The binder covered a surface of an archaeal hydrogenase maturation protease made of helical segments rich in tyrosine, tryptophan and leucine, bordered by loops that mix hydrophobic, polar and charged side chains. The design was a 93-residue helical minibinder. Nothing here was made or tested in a lab, so all structures and binding effects are predictions.

Target: MRSILIFGVGNRILGDDGAGSIAAERLSHLSGEGIEIIDAGTSLYYYLWPLVYEERLPDEIIIMDIMVGEKPGTLHLLDFPQMGKGFLSTHLFPDTDLFRRISGRNVSIKFLLCEVGEYEKIFTENLSENGRCCVEKMVDFIENYIKKIK

Starting binder: GDEEKELIKEFQKQLKEAKEQAKDLKKAKKEAKNEFEKEFLEGLEYELAENVKELKELALKVVKKAKDDDDDELEEEFEEFYEEFKELLGELD

The two are predicted to dock like this:
């Protein structure tokens, strides 16, 4: 079975910014048997940097986040090389050297990004309708993705 | 009410995590073996500092609202968060 490490990112006190974190928490019951789902919150790179030194790496890493876009609810699944500077989410500061080092060890790195429309960091724990839609979309995508692997 | 308790709980969680990460990053920097590791860890500290700065500013917003609402307990709680984040920022620079 292919091993997969899945991160949800975002800050839950900043409205829709927290959607990826919330999605990971809702998916946490699927962890087990080569699948690990982590609510990374605002700490994605803190979880990633030790992987450079691990003897065993997952076959795949998927990072869930929102993005700015004009069609709320639209999902994008992008491979690491496509996540250049021109297609950034709100939390991904691309350190391409870290991603290259991990990817160079036969790790597939993918970004699952959901469009939330025009985005502002709003001090609230509540999701907008678009944010809730993105959580449901990302959860559904990962559930189906995991079923195909098992 | 319940929303204020959840907000306090989330701030407590993020403060704890930030302190732990700052401590771990400080140790990792002392043990850094090459330029890649050193530069990467400095980048992590930068990102942690930006996150802590944002939390500090949000805590201040809660303090101002609590003052306007004459909510002494909420004001005191978030003044403490503000000072904790401020102190942590000083350690990260």
């Amino acid at each position: 079975m292919r091993s997969i490490l899945i991160f949800g990112v975002g800050n839950r006190i900043l409205g829709d910014d927290g959607a990826g974190s919330i999605a990971a928490e809702r998916l946490s019951h699927l962890s087990g048997e080569g699948i690990e789902i982590i609510d990374a919150g605002t700490s994605l790179y803190y979880y990633l940097w030790p992987l450079v030194y691990e003897e065993r790496l997952p076959d795949e890493i998927i990072i869930m986040d929102i993005m700015v876009g004009e069609k709320p609810g639209t999902l994008h699944l992008l491979d690491f090389p496509q996540m250049g500077k021109g297609f950034l989410s709100t939390h991904l500061f691309p350190d391409t050297d870290l991603f290259r080092r991990i990817s160079g060890r036969n790790v597939s790195i993918k970004f699952l990004l959901c469009e939330v429309g025009e985005y502002e960091k709003i001090f609230t724990e509540n999701l907008s309708e678009n944010g809730r839609c993105c959580v449901e979309k990302m959860v559904d995508f990962i559930e189906n993705y995991i079923k195909k692997i098992k | 009410g319940d929303e204020e308790k959840e907000l306090i709980k989330e701030f407590q969680k993020q403060l704890k995590e930030a302190k732990e990460q700052a401590k771990d990053l400080k140790k990792a920097k002392k043990e850094a073996k090459n330029e890649f590791e050193k530069e990467f860890l400095e980048g992590l500290e930068y990102e942690l500092a930006e996150n802590v700065k944002e939390l500090k500013e949000l805590a201040l917003k809660v303090v101002k609202k609590a003052k306007d609402d004459d909510d002494d307990e909420l004001e005191e709680e978030f003044e403490e968060f503000y000072e904790e984040f401020k102190e942590l920022l000083g350690e990260l620079d």

Each step altered the baseline, meaning the best design up to that point.

## Step 1: E6K and F36L

With E6K and F36L, the binder was predicted to perform worse than the baseline. In helix 1, Lys6 turned a marginal contact with target Glu125 into a salt bridge. In helix 2, Phe36 had rested against target Arg101, which the smaller leucine only grazed. Lost packing may have outweighed the new charge pair, though the substitutions were not separated.

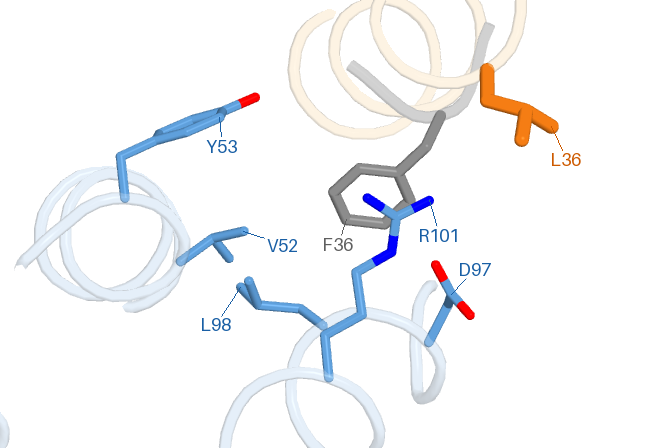
F36L beside target Asp97, Leu98 and Arg101, with the old side chain gray, the new one orange and the target's residues blue. Here and below, any dashes link polar atoms that lie close in one sampled model; some don't hold up in repeat predictions, and the text doesn't count them.

## Step 2: L7F

For L7F, predicted affinity fell. Leu7 in helix 1 lay against target Phe123 and Glu125, and phenylalanine additionally reached Ile13 and Thr124. The extra contacts did not explain the decline, although the rigid ring may have fitted less comfortably.

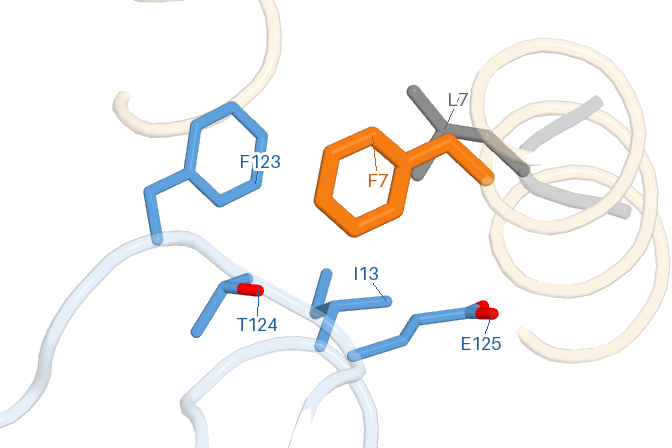
L7F with target Ile13, Phe123, Thr124 and Glu125.

## Step 3: K86D

Given K86D, binding was expected to improve, and this became the baseline. Neither lysine nor aspartate at this helix 3 position kept contact with the target. Binder Asn51 gained a further hydrogen bond to target Thr42, but any link to the distant charge reversal was unclear.

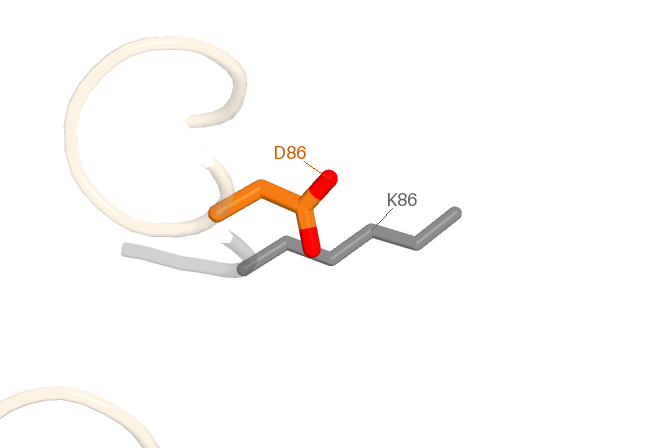
K86D, with no target residue near enough to be drawn.

## Step 4: F36E

In silico, F36E looked like a downgrade. The binder gave up its ring's packing on target Arg101 and placed a carboxylate near target Asp97, where repulsion was plausible. Binder Leu25 also lost contact with target Tyr46.

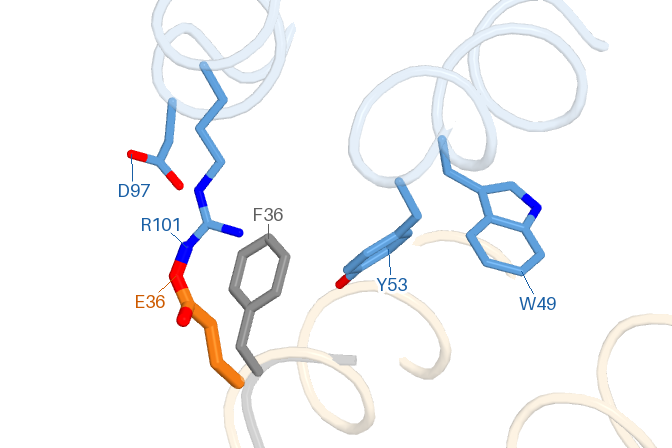
F36E with target Trp49, Tyr53, Asp97 and Arg101.

## Step 5: L25N and E54H

L25N with E54H was a predicted regression. In helix 1, polar Asn25 did not keep leucine's contact with target Tyr46. In helix 2, His54 settled against target Leu14, which glutamate had only brushed. Binder Asn51 also lost its bond to the target's Thr42 backbone. Either substitution could have been responsible.

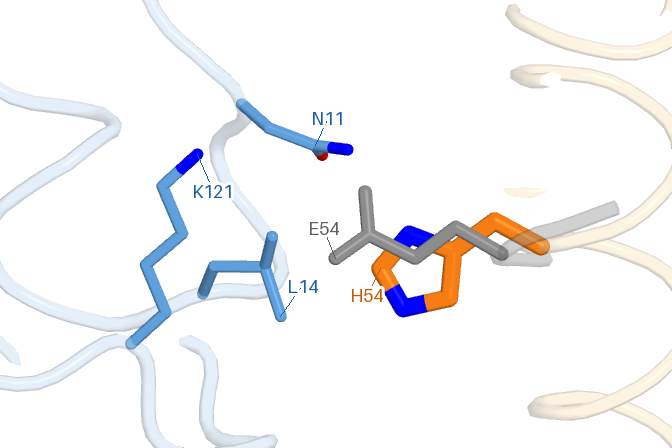
E54H with target Asn11, Leu14 and Lys121.

## Step 6: Q21L and E47D

The outcome of Q21L and E47D was a large predicted loss of binding. The complex could not be modelled reliably, leaving the new contacts unknown. Gln21 in helix 1 had hydrogen-bonded to target Ser43, something a leucine side chain cannot do, and had leaned on target Tyr46. Glu47 in helix 2 had only skimmed target Tyr45 and Phe93, and aspartate shortened its reach.

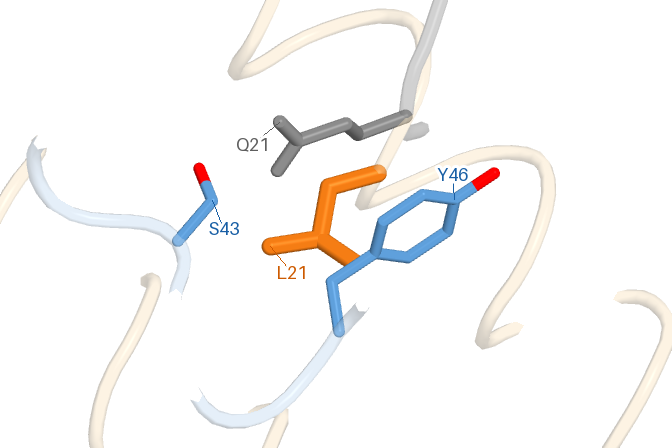
Q21L with target Ser43 and Tyr46.

## Step 7: E37I and L58W

The form carrying E37I and L58W, both in helix 2, was predicted to perform worse than the baseline. Position 37 moved from target Trp49 to Tyr53. Trp58 kept leucine's contacts with target Ile13 and Phe123 and added Leu14. However, the binder lost hydrogen bonds from Asn51 to target Thr42 and from the Leu7 backbone to target Glu125, so the added bulk may have shifted the fit.

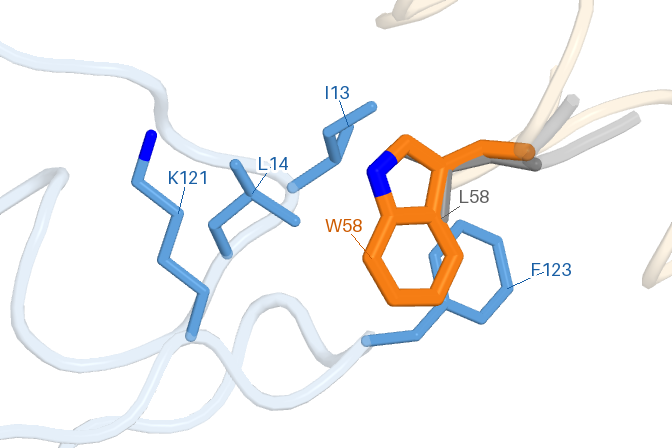
L58W with target Ile13, Leu14, Lys121 and Phe123.

## Step 8: L7V and E37P

For L7V with E37P, computed affinity fell sharply. Binder Val7 still met target Phe123 and Glu125, but without the backbone hydrogen bond. Pro37 left target Trp49 and scarcely reached Arg101. Proline lacks a backbone NH and may have disturbed helix 2, though valine, a modest helix former, could have shared the blame.

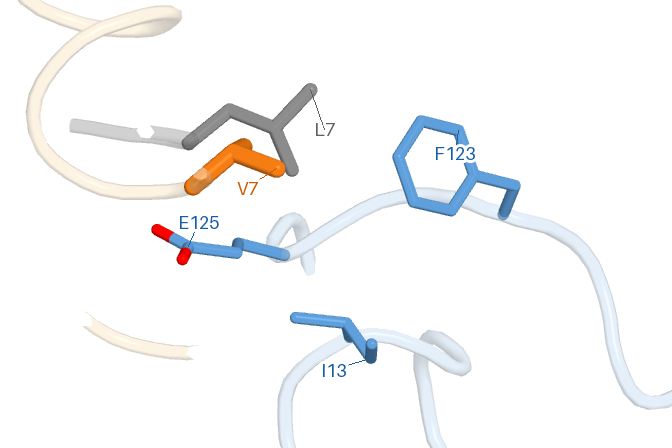
L7V with target Ile13, Phe123 and Glu125.

## Step 9: L58A

Given L58A alone, binding was expected to be greatly diminished. Alanine still touched target Phe123 but no longer reached Ile13, and the same binder hydrogen bonds vanished as in step 7. Leucine probably filled a hydrophobic space that a methyl group could not.

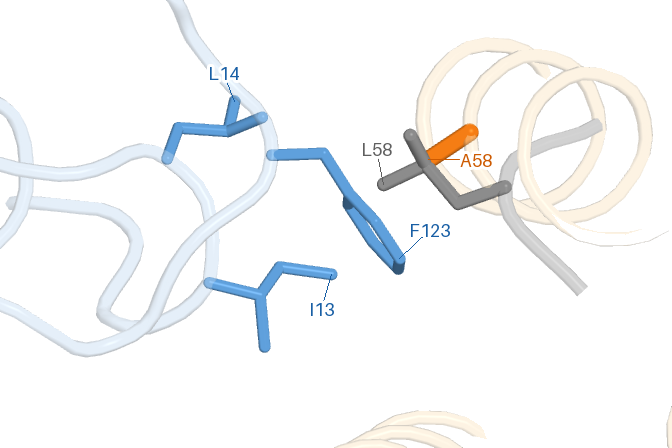
L58A with target Ile13, Leu14 and Phe123.

## Step 10: Q14R and D24E

Modelled together, Q14R and D24E looked like a severe downgrade, with no dependable bound arrangement. Both sat in helix 1, where Gln14 had hydrogen-bonded to target Asn11 and Asp24 to target Tyr46. Longer side chains may have spoiled either bond's geometry.

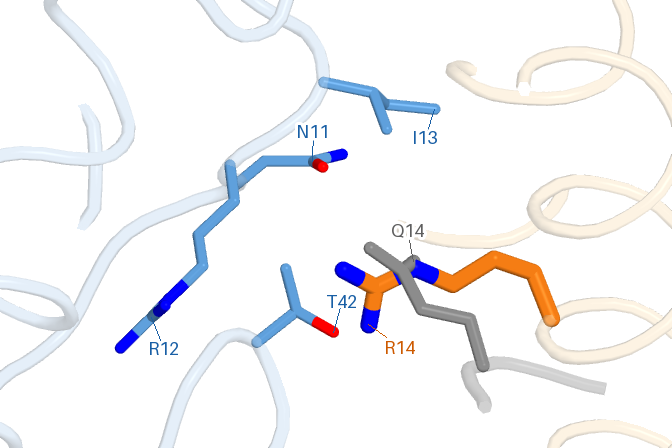
Q14R with target Asn11, Arg12, Ile13 and Thr42.

## Step 11: F40Y and L58Q

F40Y with L58Q was a computed regression from the baseline. Tyr40 in helix 2 kept phenylalanine's contacts with target Trp49 and Leu98. Binder Gln58 lay against target Ile13, Leu14 and Phe123, perhaps a poor setting for a polar amide. Binder Glu3 gained a hydrogen bond to target Asn126, while those lost in step 7 disappeared again.

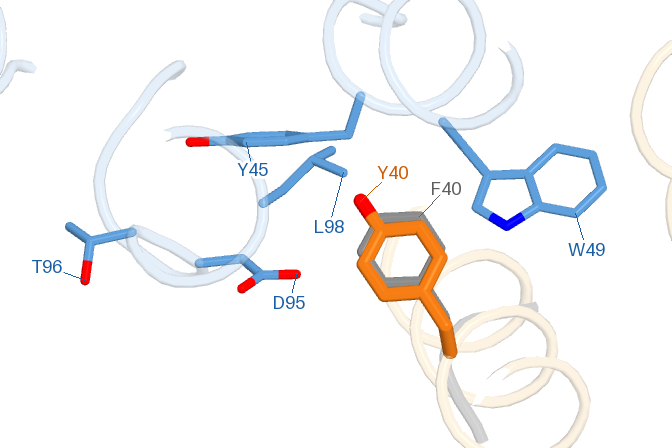
F40Y with target Tyr45, Trp49, Asp95 and Leu98.

## Step 12: E3R

The outcome of E3R was a predicted loss of binding. Near the start of helix 1, glutamate had grazed target Glu125, and arginine merely grazed Asn126, forming no salt bridge. Binder Asn51 lost a hydrogen bond to target Thr42, but the local contacts offered little explanation.

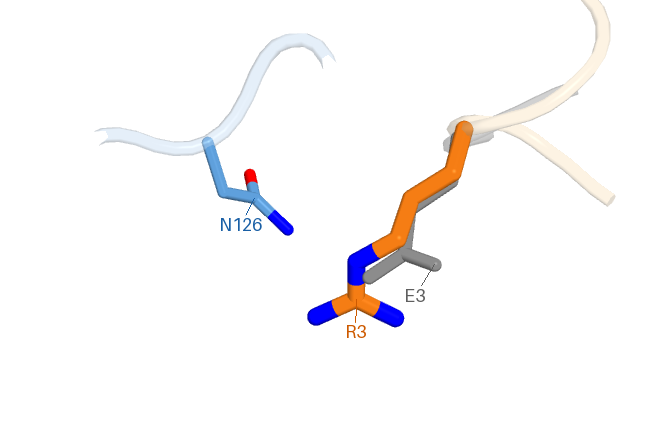
E3R with target Asn126.

## Step 13: F36D

The F36D form was predicted to perform worse than the baseline. Aspartate replaced the binder's packing on target Arg101 with a salt bridge to it, and the Leu7 backbone bond to target Glu125 was lost. Alongside the leucine and glutamate results, this suggested that a broad ring served better here than a complementary charge.

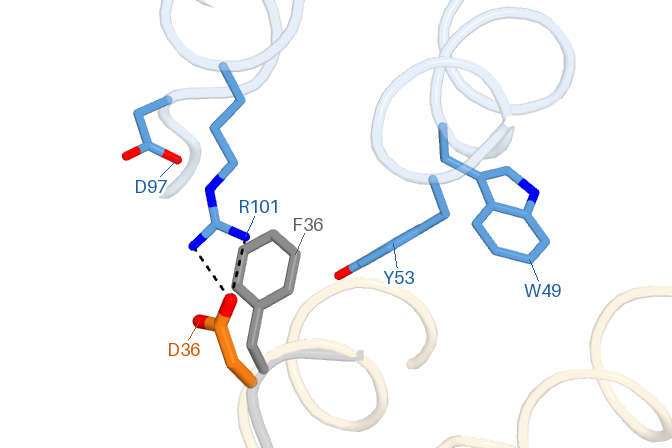
F36D with target Trp49, Tyr53, Asp97 and Arg101.

## Step 14: E6R and Q14E

For E6R with Q14E, predicted affinity dropped steeply, and the binder could not be placed with confidence. Binder Glu6 had hardly met target Glu125, whereas Gln14 had hydrogen-bonded to target Asn11. Glutamate kept glutamine's length but lacked its donor group. This echoed step 10, although position 14 was never changed alone.

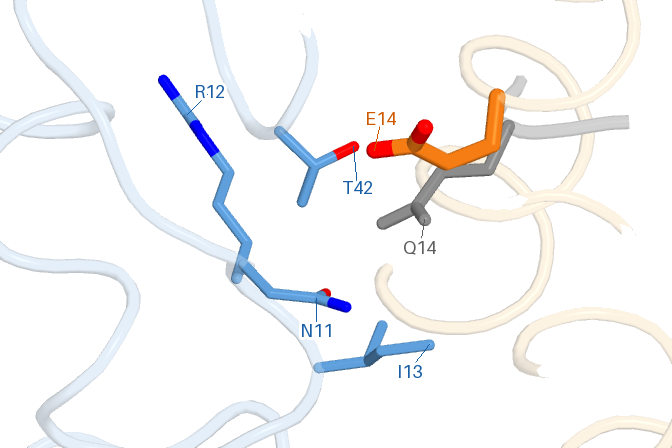
Q14E with target Asn11, Arg12, Ile13 and Thr42.

## Step 15: F40L and L44F

Given F40L and L44F, binding was expected to improve greatly, and the pair entered the baseline. The swap moved an aromatic ring one turn along helix 2. Binder Phe44 kept leucine's contacts with target Tyr45 and Trp49 and added Tyr46. Binder position 40 left target Trp49 and Leu98 for Val52, Tyr53 and Arg101.

Farther away, binder Leu7 and Gln14 gained packing on target Ile13, although Leu7 lost its backbone bond. A ring amid the target's aromatics, with a smaller neighbor making room, may have seated the binder better, but neither substitution could be credited alone.

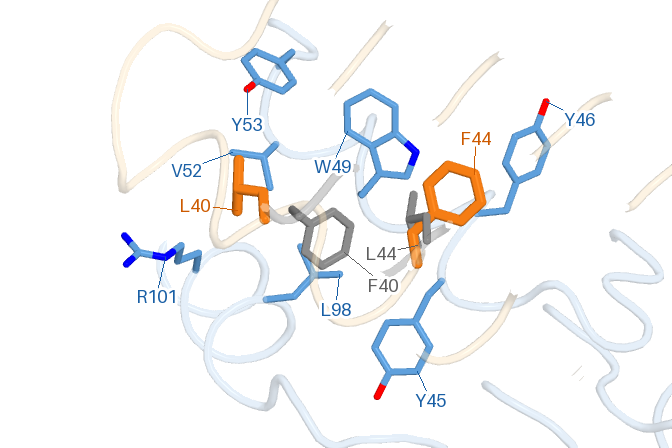
F40L and L44F with target Tyr45, Tyr46, Trp49, Val52, Tyr53 and Arg101.

## Step 16: L7F and A28N

In silico, L7F with A28N looked like a major downgrade. Both helix 1 positions kept their partners, with Phe7 on the target's Ile13 and Phe123 patch and Asn28 on target Trp49. Yet binder Gln14 lost its packing on target Ile13, and binder Leu40 left target Tyr53. The larger side chains may have pried the interface open.

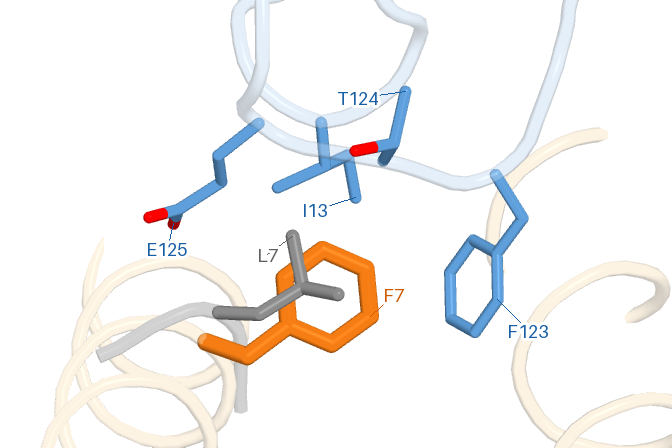
L7F with target Ile13, Phe123, Thr124 and Glu125.

## The final design and the target's preferences

The best design came from step 15. It carried K86D, F40L and L44F, had a confidently modelled interface, and was predicted to bind far better than the start.

Final binder: GDEEKELIKEFQKQLKEAKEQAKDLKKAKKEAKNEFEKELLEGFEYELAENVKELKELALKVVKKAKDDDDDELEEEFEEFYEEFDELLGELD

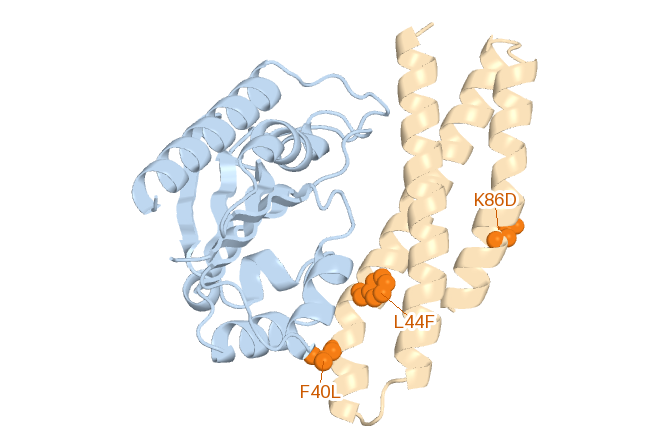
The final complex, with the target pale blue, the binder pale orange and side chains that differ from the start as orange spheres.

The predictions favored covering two hydrophobic patches. Target Ile13 and Phe123 took binder Leu7, Phe11 and Leu58, with Val62 also on Phe123. Leucine was preferred at 7 and 58. The target's helical patch, from Tyr45 to Tyr53, favored binder Phe44 paired with Leu40, alongside Ala28 and Leu41 on target Trp49. Binder position 36 did best as phenylalanine against target Arg101.

The favored design also kept hydrogen bonds from binder Gln14, Gln21, Asp24 and Asn51 to target Asn11, Ser43, Tyr46 and Thr42, respectively, and from binder Glu47 to the backbone of target residues 44 to 46. Support for these was less direct, since none was substituted alone. Aspartate was preferred to lysine at binder position 86, for reasons the contacts did not reveal.

The predictions argued against alanine at binder position 58, a ring at 7 and acids at 36. More tentatively, they disfavored proline at 37, bulky or polar residues at 58, and changing the length or chemistry of the hydrogen-bonding side chains.